Recognition of a DUF2513 domain-containing protein by a nanobody

The target, a DUF2513 domain-containing protein from Eubacteriales: MKLNKDCVRDVLLYLEEHLGYDDRLDASSIKIEPYTYEEILYTISLLSEAGYIKTIPIRNLSAATSYFVVSILMPGHDLLDNIRDNTVWTKTKKTASKFTSVSLNILSSVASNVLSTMLLNPPTV

The starting nanobody, numbered sequentially along its chain: QVQLQESGGGTVQPGGSLKLSCSAAPESGTTIFAMGWFRQAPGQEREFVAGITWSSDAAYYADSVKGRFTISRDNAMNAVYLQMNSVKAEDTAVYYCAAATKGGSVRDEGEYKYWGQGTQVTVSS

Predicted starting complex, target first:
Amino acid sequence: MKLNKDCVRDVLLYLEEHLGYDDRLDASSIKIEPYTYEEILYTISLLSEAGYIKTIPIRNLSAATSYFVVSILMPGHDLLDNIRDNTVWTKTKKTASKFTSVSLNILSSVASNVLSTMLLNPPTV
Amino acid sequence: QVQLQESGGGTVQPGGSLKLSCSAAPESGTTIFAMGWFRQAPGQEREFVAGITWSSDAAYYADSVKGRFTISRDNAMNAVYLQMNSVKAEDTAVYYCAAATKGGSVRDEGEYKYWGQGTQVTVSS
Repeated sequence: MKLNKDCVRDVLLYLEEHLGYDDRLDASSIKIEPYTYEEILYTISLLSEAGYIKTIPIRNLSAATSYFVVSILMPGHDLLDNIRDNTVWTKTKKTASKFTSVSLNILSSVASNVLSTMLLNPPTV
Repeated sequence: QVQLQESGGGTVQPGGSLKLSCSAAPESGTTIFAMGWFRQAPGQEREFVAGITWSSDAAYYADSVKGRFTISRDNAMNAVYLQMNSVKAEDTAVYYCAAATKGGSVRDEGEYKYWGQGTQVTVSS
């Protein structure tokens, strides 16, 4: 299963909105269109493995393993802050689309550059 | 908070075309997940027409308008458009623009917290 970068962004936004301090969220309860259940869980598992979020596995006798999401970690907040702006995201995807695929680290760096450029040279209003 | 402004409503002949626009003015730090169009004819419940997500640009349509209406968004702005082609008498309604700031279902009216005041579309000879 290929990592969907749009799903990464929407999952992080969802967690920021729904996950309070000292809280936990059953990942299987997360429903975000257009993503499938499997895409969302795959995204969460990779974000956890990469150190962007903290999860606790849920062991279920009658169902596949799922996760509690406990927190967004500092690298996850940094990634989200680079990509949360809709204009930055649009420009970042346009730049990244020149290649078949890019890693999350590269995507975050492109977004950081786009954001820095916009902050130093704000769009005309 | 998200302020919404619809425009482009009016009278159109059956089989004709009309384009609705909606601009959004979110407060700083507010990210739009999706925007949609709903409509309400006199004496009827408000119904979903079309919706679009911001991360993945995924478009959704009610069965009654699929193939005739096209939803799109401006890449640089928080704006959404509804191109209405091959309009029919049953398309006569007040059309509402709506915005969701939380991930979820694009078709579900309950997911949309912010609403415009509506614009009248009248299909008549």

All structures and effects described here are expectations from structure prediction, and real binding may differ.

Step 1. With F33K/G104Q, the nanobody was predicted to bind much less strongly. Its F33, in CDR1, had rested against target D10 and I32, while G104, in CDR3, had formed a backbone-to-backbone hydrogen bond with target E33. The variant could not be placed reliably. Either losing the aromatic ring or crowding the close backbone approach may have been responsible.

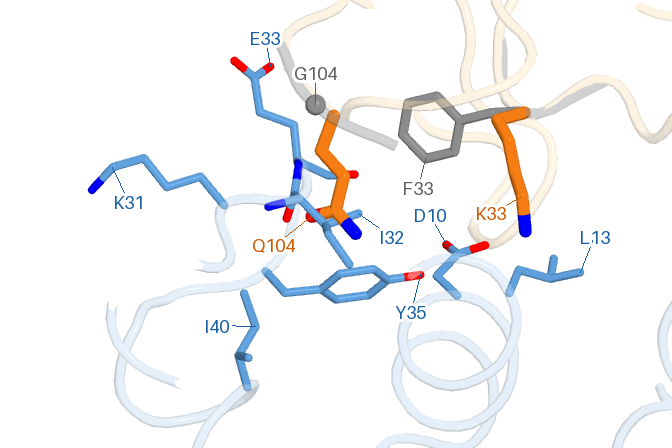
G104Q/F33K laid onto the earlier pose, with old side chains in gray, new ones in orange and target residues, including D10, I32 and E33, in blue. Here and below, any dashes link polar atoms that lie close in one sampled model; only those that persist from model to model count as bonds in the text.

Step 2. The G103L/S105T variant's predicted affinity decreased. In CDR3, G103 had only grazed target Y14, K31 and I32, and S105 had hydrogen-bonded to target E33. No dependable binding position emerged. Threonine kept the hydroxyl, but both substitutions added bulk, which this loop may have been unable to accommodate.

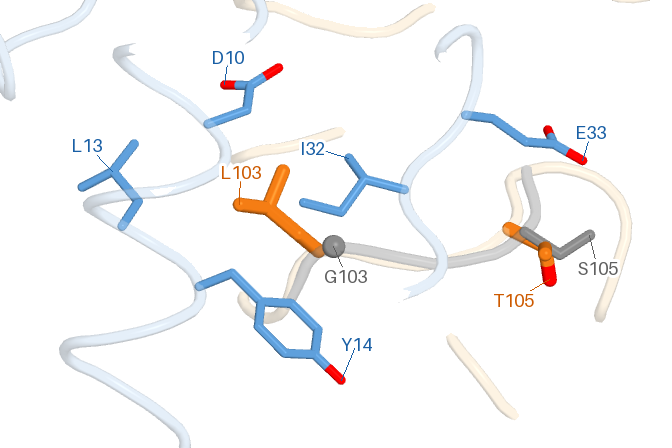
G103L/S105T with target D10, L13, Y14, I32 and E33.

Step 3. W54L amounted to a large upgrade in predicted binding. This CDR2 position lay against N86, in a target helix, both before and after, and binder R107 gained a salt bridge to target E33. The smaller nonpolar side chain perhaps let the nanobody settle more comfortably than tryptophan had. This variant became the working design.

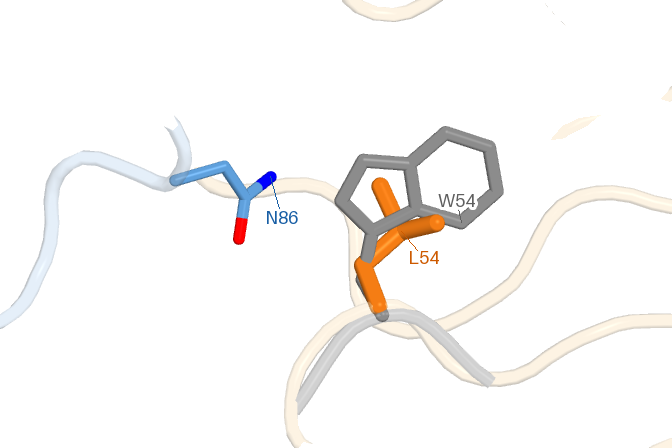
W54L with target N86.

Step 4. With S56N/G103N, the working design was expected to bind much less strongly. Binder S56, in CDR2, had sat against target D6, and G103 had made only glancing contact. The variant's placement was uncertain. Asparagine might have crowded either position, and the two effects could not be separated.

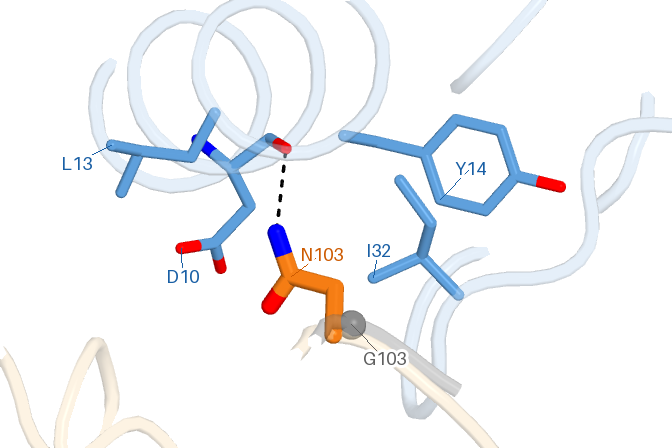
G103N with target D10, L13, Y14 and I32.

Step 5. The L54N variant's predicted affinity fell sharply. Leucine had lain against target N86, whereas asparagine hardly reached it. The two side chains are similar in size, which suggested that nonpolar surface mattered here even though the target partner was polar.

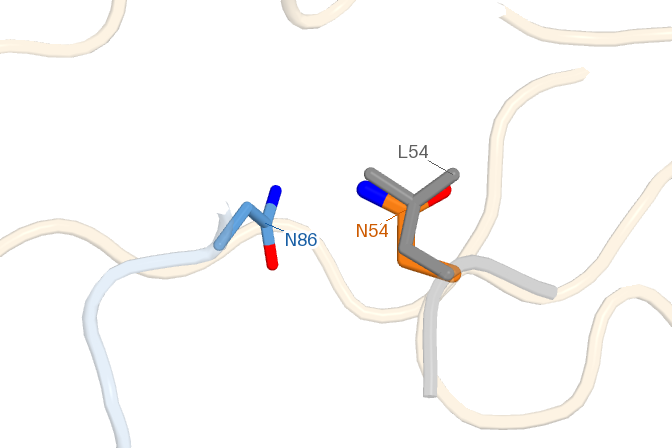
L54N with target N86.

Step 6. L54E/S105R was a large downgrade in modelled binding. Binder E54 kept the contact with target N86 and added a hydrogen bond. R105 lay against target E33, replacing serine's hydrogen bond with a salt bridge, and the binder's V106 backbone also bonded to that glutamate. The salt bridge from binder R107 disappeared, however. The new polar contacts may not have repaid the cost of drawing charged groups out of water.

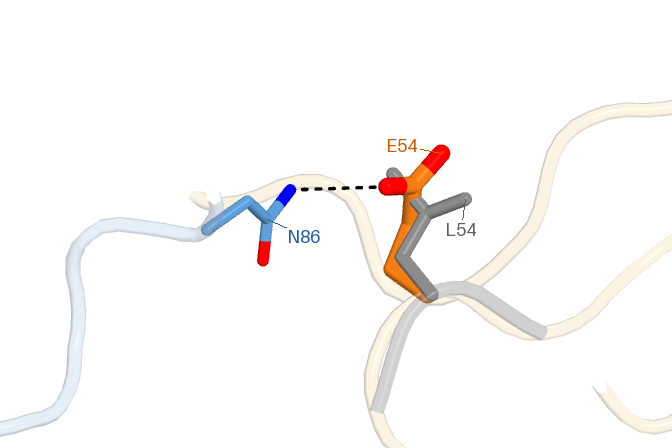
L54E with target N86.

Step 7. With S56A/K102I, the nanobody was predicted to bind more strongly. Binder A56 retained the contact with target D6 and added one with target P34. In CDR3, I102 lay against target E17 as lysine had; the lysine's original salt bridge was already absent from the working design. Both substitutions removed polar groups that were forming no bonds to the target, a plausible benefit, though neither could be credited alone. Both joined L54 in the working design.

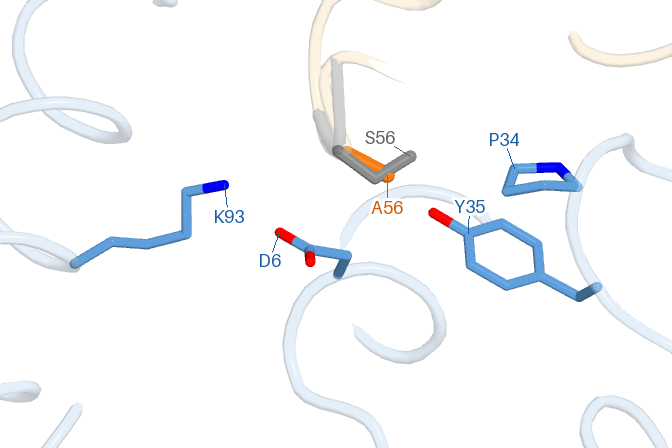
S56A with target D6, P34, Y35 and K93.

Step 8. The A56K variant's computed affinity dropped steeply. Alanine had fitted against target D6 and P34, but with lysine no reliable complex was obtained. Although the aspartate offered an opposite charge, the space was probably too tight for a long side chain.

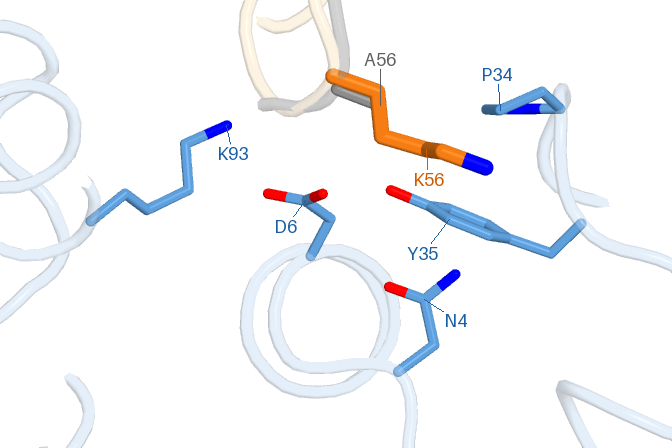
A56K laid onto the earlier pose, with target D6, P34, Y35 and K93.

Step 9. S55R/G104P was a severe downgrade in predicted binding. Binder S55, in CDR2, had hydrogen-bonded to target R9 and D10 and, through its backbone, to target W89 and K93. The variant had no well-defined position. Arginine could have overfilled this polar site, while proline, which lacks an amide hydrogen and restricts the backbone, could have disrupted the pairing of binder G104 with target E33.

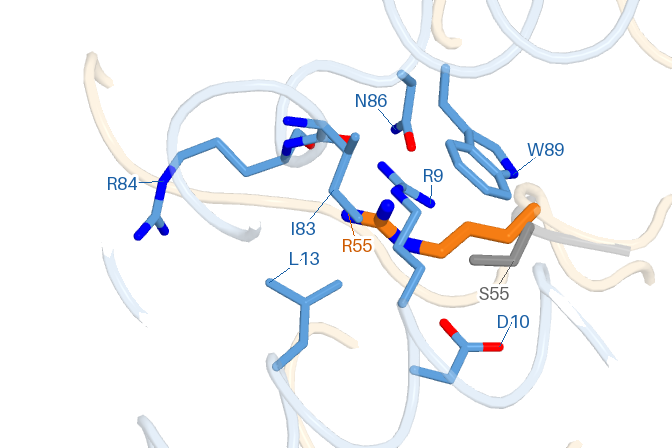
S55R laid onto the earlier pose, with target R9, D10, N86 and W89.

Step 10. With V106H, the working design was expected to bind far less strongly. In CDR3, valine had only brushed target E33, and histidine likewise skimmed target I32 and E33. Binder F33 gained contact with target L13, but framework N75 lost target T90, and binder S105 lost its hydrogen bond to target E33. A peripheral substitution had apparently disturbed the fit across the interface.

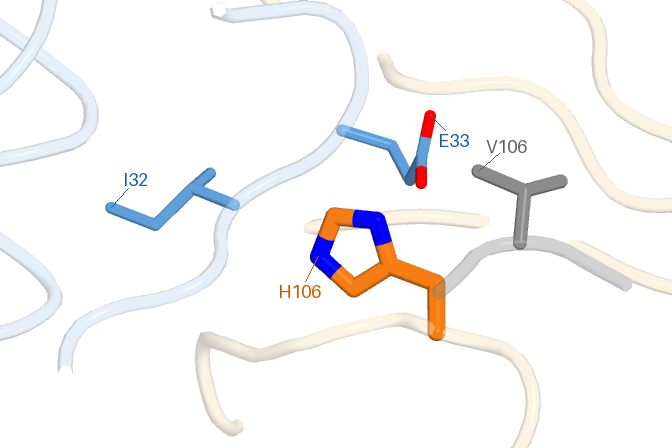
V106H with target I32 and E33.

Step 11. The A56L/S105A variant's predicted affinity decreased greatly. Leucine replaced the small side chain next to target D6 and P34, and alanine removed the hydroxyl that had bonded to target E33. The variant could not be positioned with confidence. Crowding at binder position 56 would agree with step 8, although the missing hydroxyl may also have contributed.

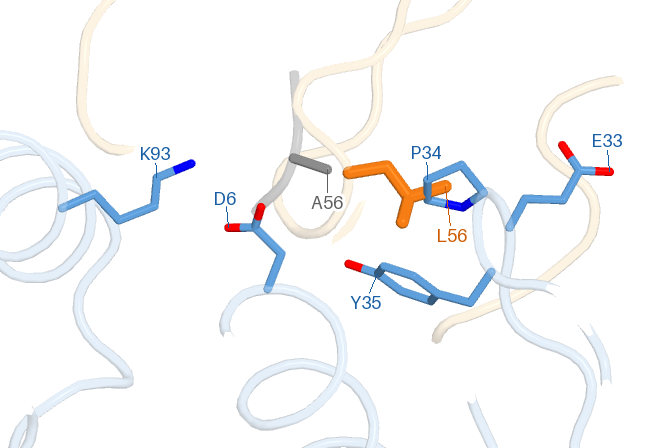
A56L laid onto the earlier pose, with target D6, E33, P34 and Y35.

Step 12. T53I/G104S represented a major downgrade in computed binding. Binder T53, in CDR2, had lightly touched target E33 and P34, while G104 had paired with the backbone of target E33. No trustworthy arrangement was found. Even serine may have hindered a loop shape that required glycine, but the larger isoleucine was also a possible cause.

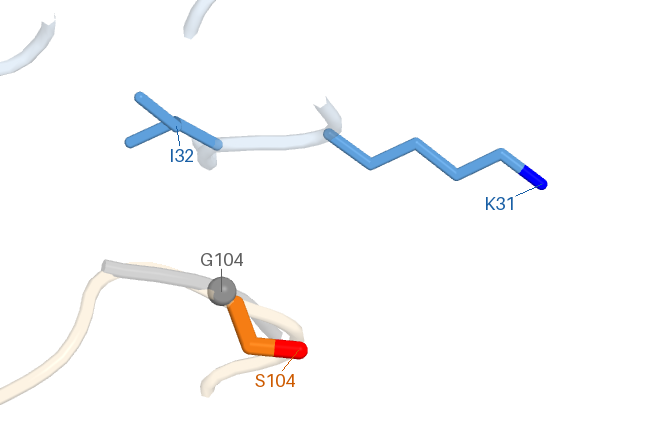
G104S laid onto the earlier pose, with target K31 and I32.

Step 13. With A58G/G103P, the nanobody was predicted to bind much less strongly. CDR2 position 58 lost its contact with target P34, binder P103 pressed against target D10 and L13, and the nanobody shifted. New hydrogen bonds joined binder T31, S105 and E111 to target N86, K31 and H18, respectively. Meanwhile, binder T31 lost target L13 and the R84 backbone, and binder I32 lost its backbone bond to target N86. The new contacts seemingly did not compensate for those displaced.

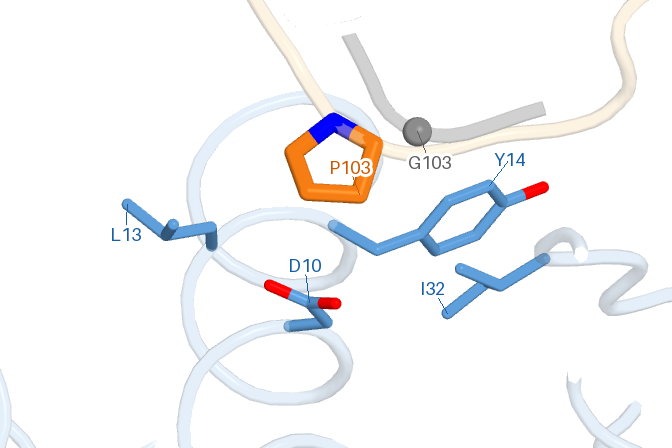
G103P with target D10, L13, Y14 and I32.

Step 14. The R107K variant's predicted affinity was roughly maintained. In CDR3, arginine had formed a salt bridge with target E33, whereas lysine made no persistent target contact. The bridge therefore appeared to contribute little. The working design kept R107.

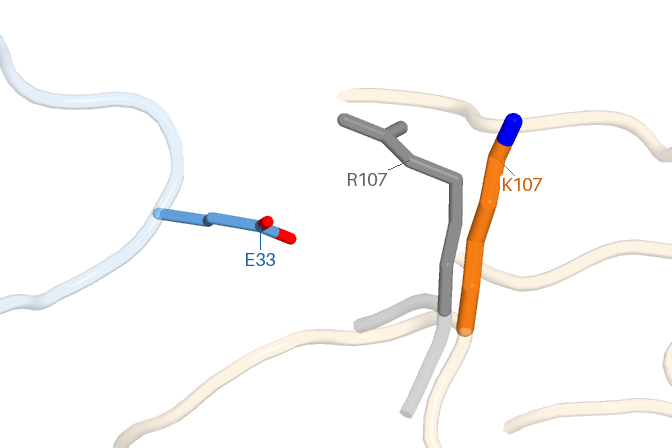
R107K with target E33.

Step 15. L54F/Y60F was an upgrade in modelled binding. Binder F54 lay against target N86 as leucine had. F60, in CDR2, kept tyrosine's contact with target E33 and also reached target P34, which binder A56 no longer touched. Aromatic rings often sit well against amides and prolines, so either substitution might have helped. Both were carried into the working design.

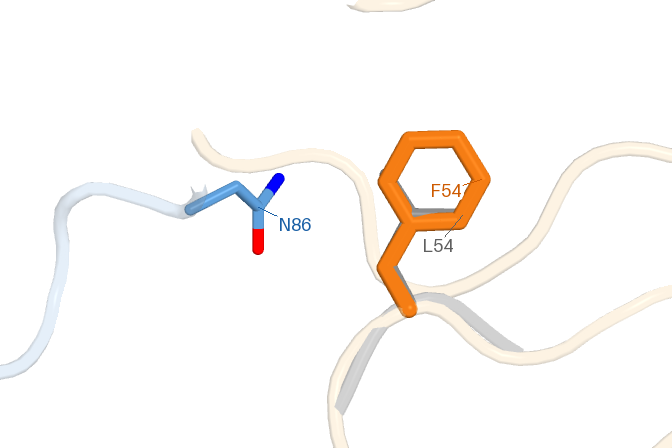
L54F with target N86.

Step 16. With F54L/I102F, the working design was expected to bind less strongly. Binder position 54 still met target N86. F102 kept the contact with target E17, reached target L13 and formed a backbone hydrogen bond to target H18. These added contacts did not explain the decline, which could have come from either substitution.

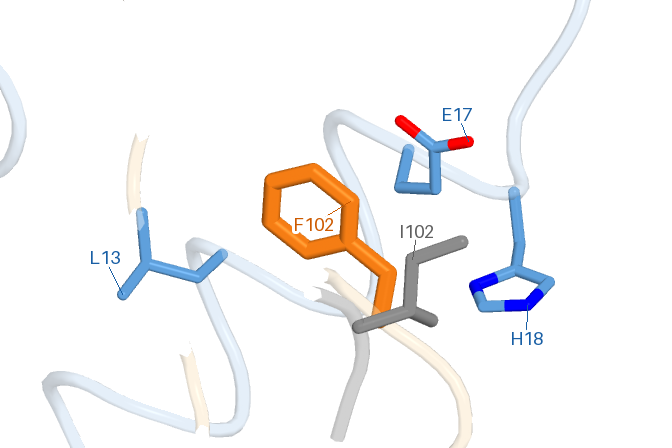
I102F with target L13, E17 and H18.

Step 17. The S55G/G103R variant's predicted affinity decreased sharply. Binder G55 kept only the backbone bond to target K93, losing target D6, R9, D10 and W89. R103 spread across target D10, L13, Y14 and I32 and engaged target E17 through a salt bridge and a backbone hydrogen bond, while binder F33 lost target D10. Arginine's contacts probably could not replace the serine's network, and its bulk may itself have been costly.

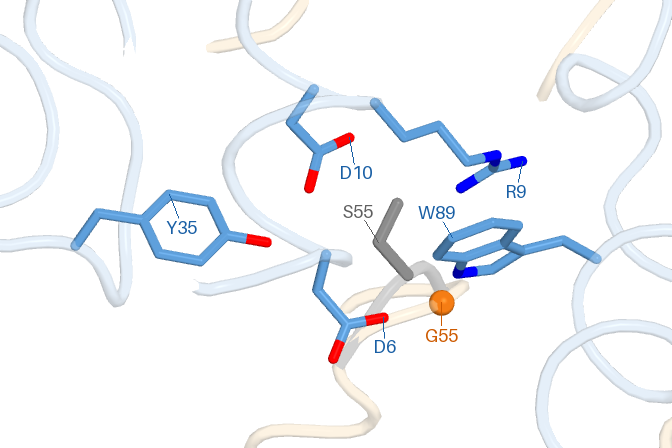
S55G with target D6, R9, D10, Y35 and W89.

The best design overall was that of step 15, which differed from the start by W54F/S56A/Y60F/K102I. It had a confidently modelled interface and was predicted to bind far more strongly than the starting nanobody.

Its sequence: QVQLQESGGGTVQPGGSLKLSCSAAPESGTTIFAMGWFRQAPGQEREFVAGITFSADAAFYADSVKGRFTISRDNAMNAVYLQMNSVKAEDTAVYYCAAATIGGSVRDEGEYKYWGQGTQVTVSS

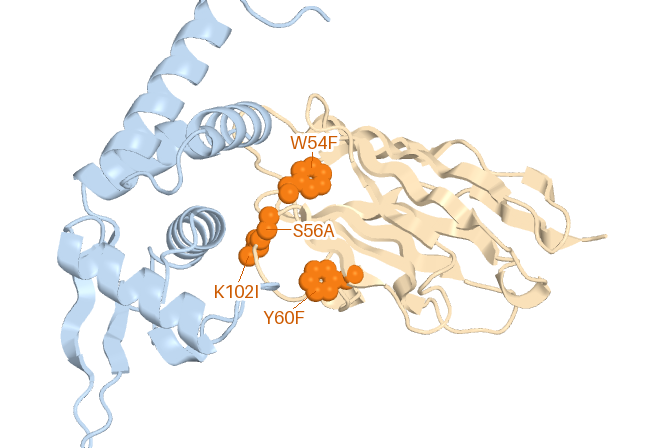
The final complex, with the target in pale blue, the binder in pale orange and side chains that differ from the start as orange spheres.

For this target, the predictions favored a compact polar anchor surrounded by nonpolar contacts. Binder S55 supplied the anchor, bonding to target R9, D10, W89 and K93. Beside it, position 54 suited phenylalanine or leucine against target N86, and position 56 suited a small residue such as alanine against target D6. On the target's loop, binder A58 and F60 covered P34, while the backbones of binder G104 and V106 bonded to E33. Binder F33 met target D10 and I32, and binder I102 met target E17. Hydrogen bonds from binder T31 and I32 to target R84 and N86, and framework N75 against target T90, completed the interface.

The predictions argued against polar residues or tryptophan at binder position 54, large side chains at 56 and histidine at 106. They also favored keeping S55, G103 and G104, although these were only ever replaced alongside another substitution. Extra salt bridges or hydrogen bonds were no guarantee of stronger predicted binding.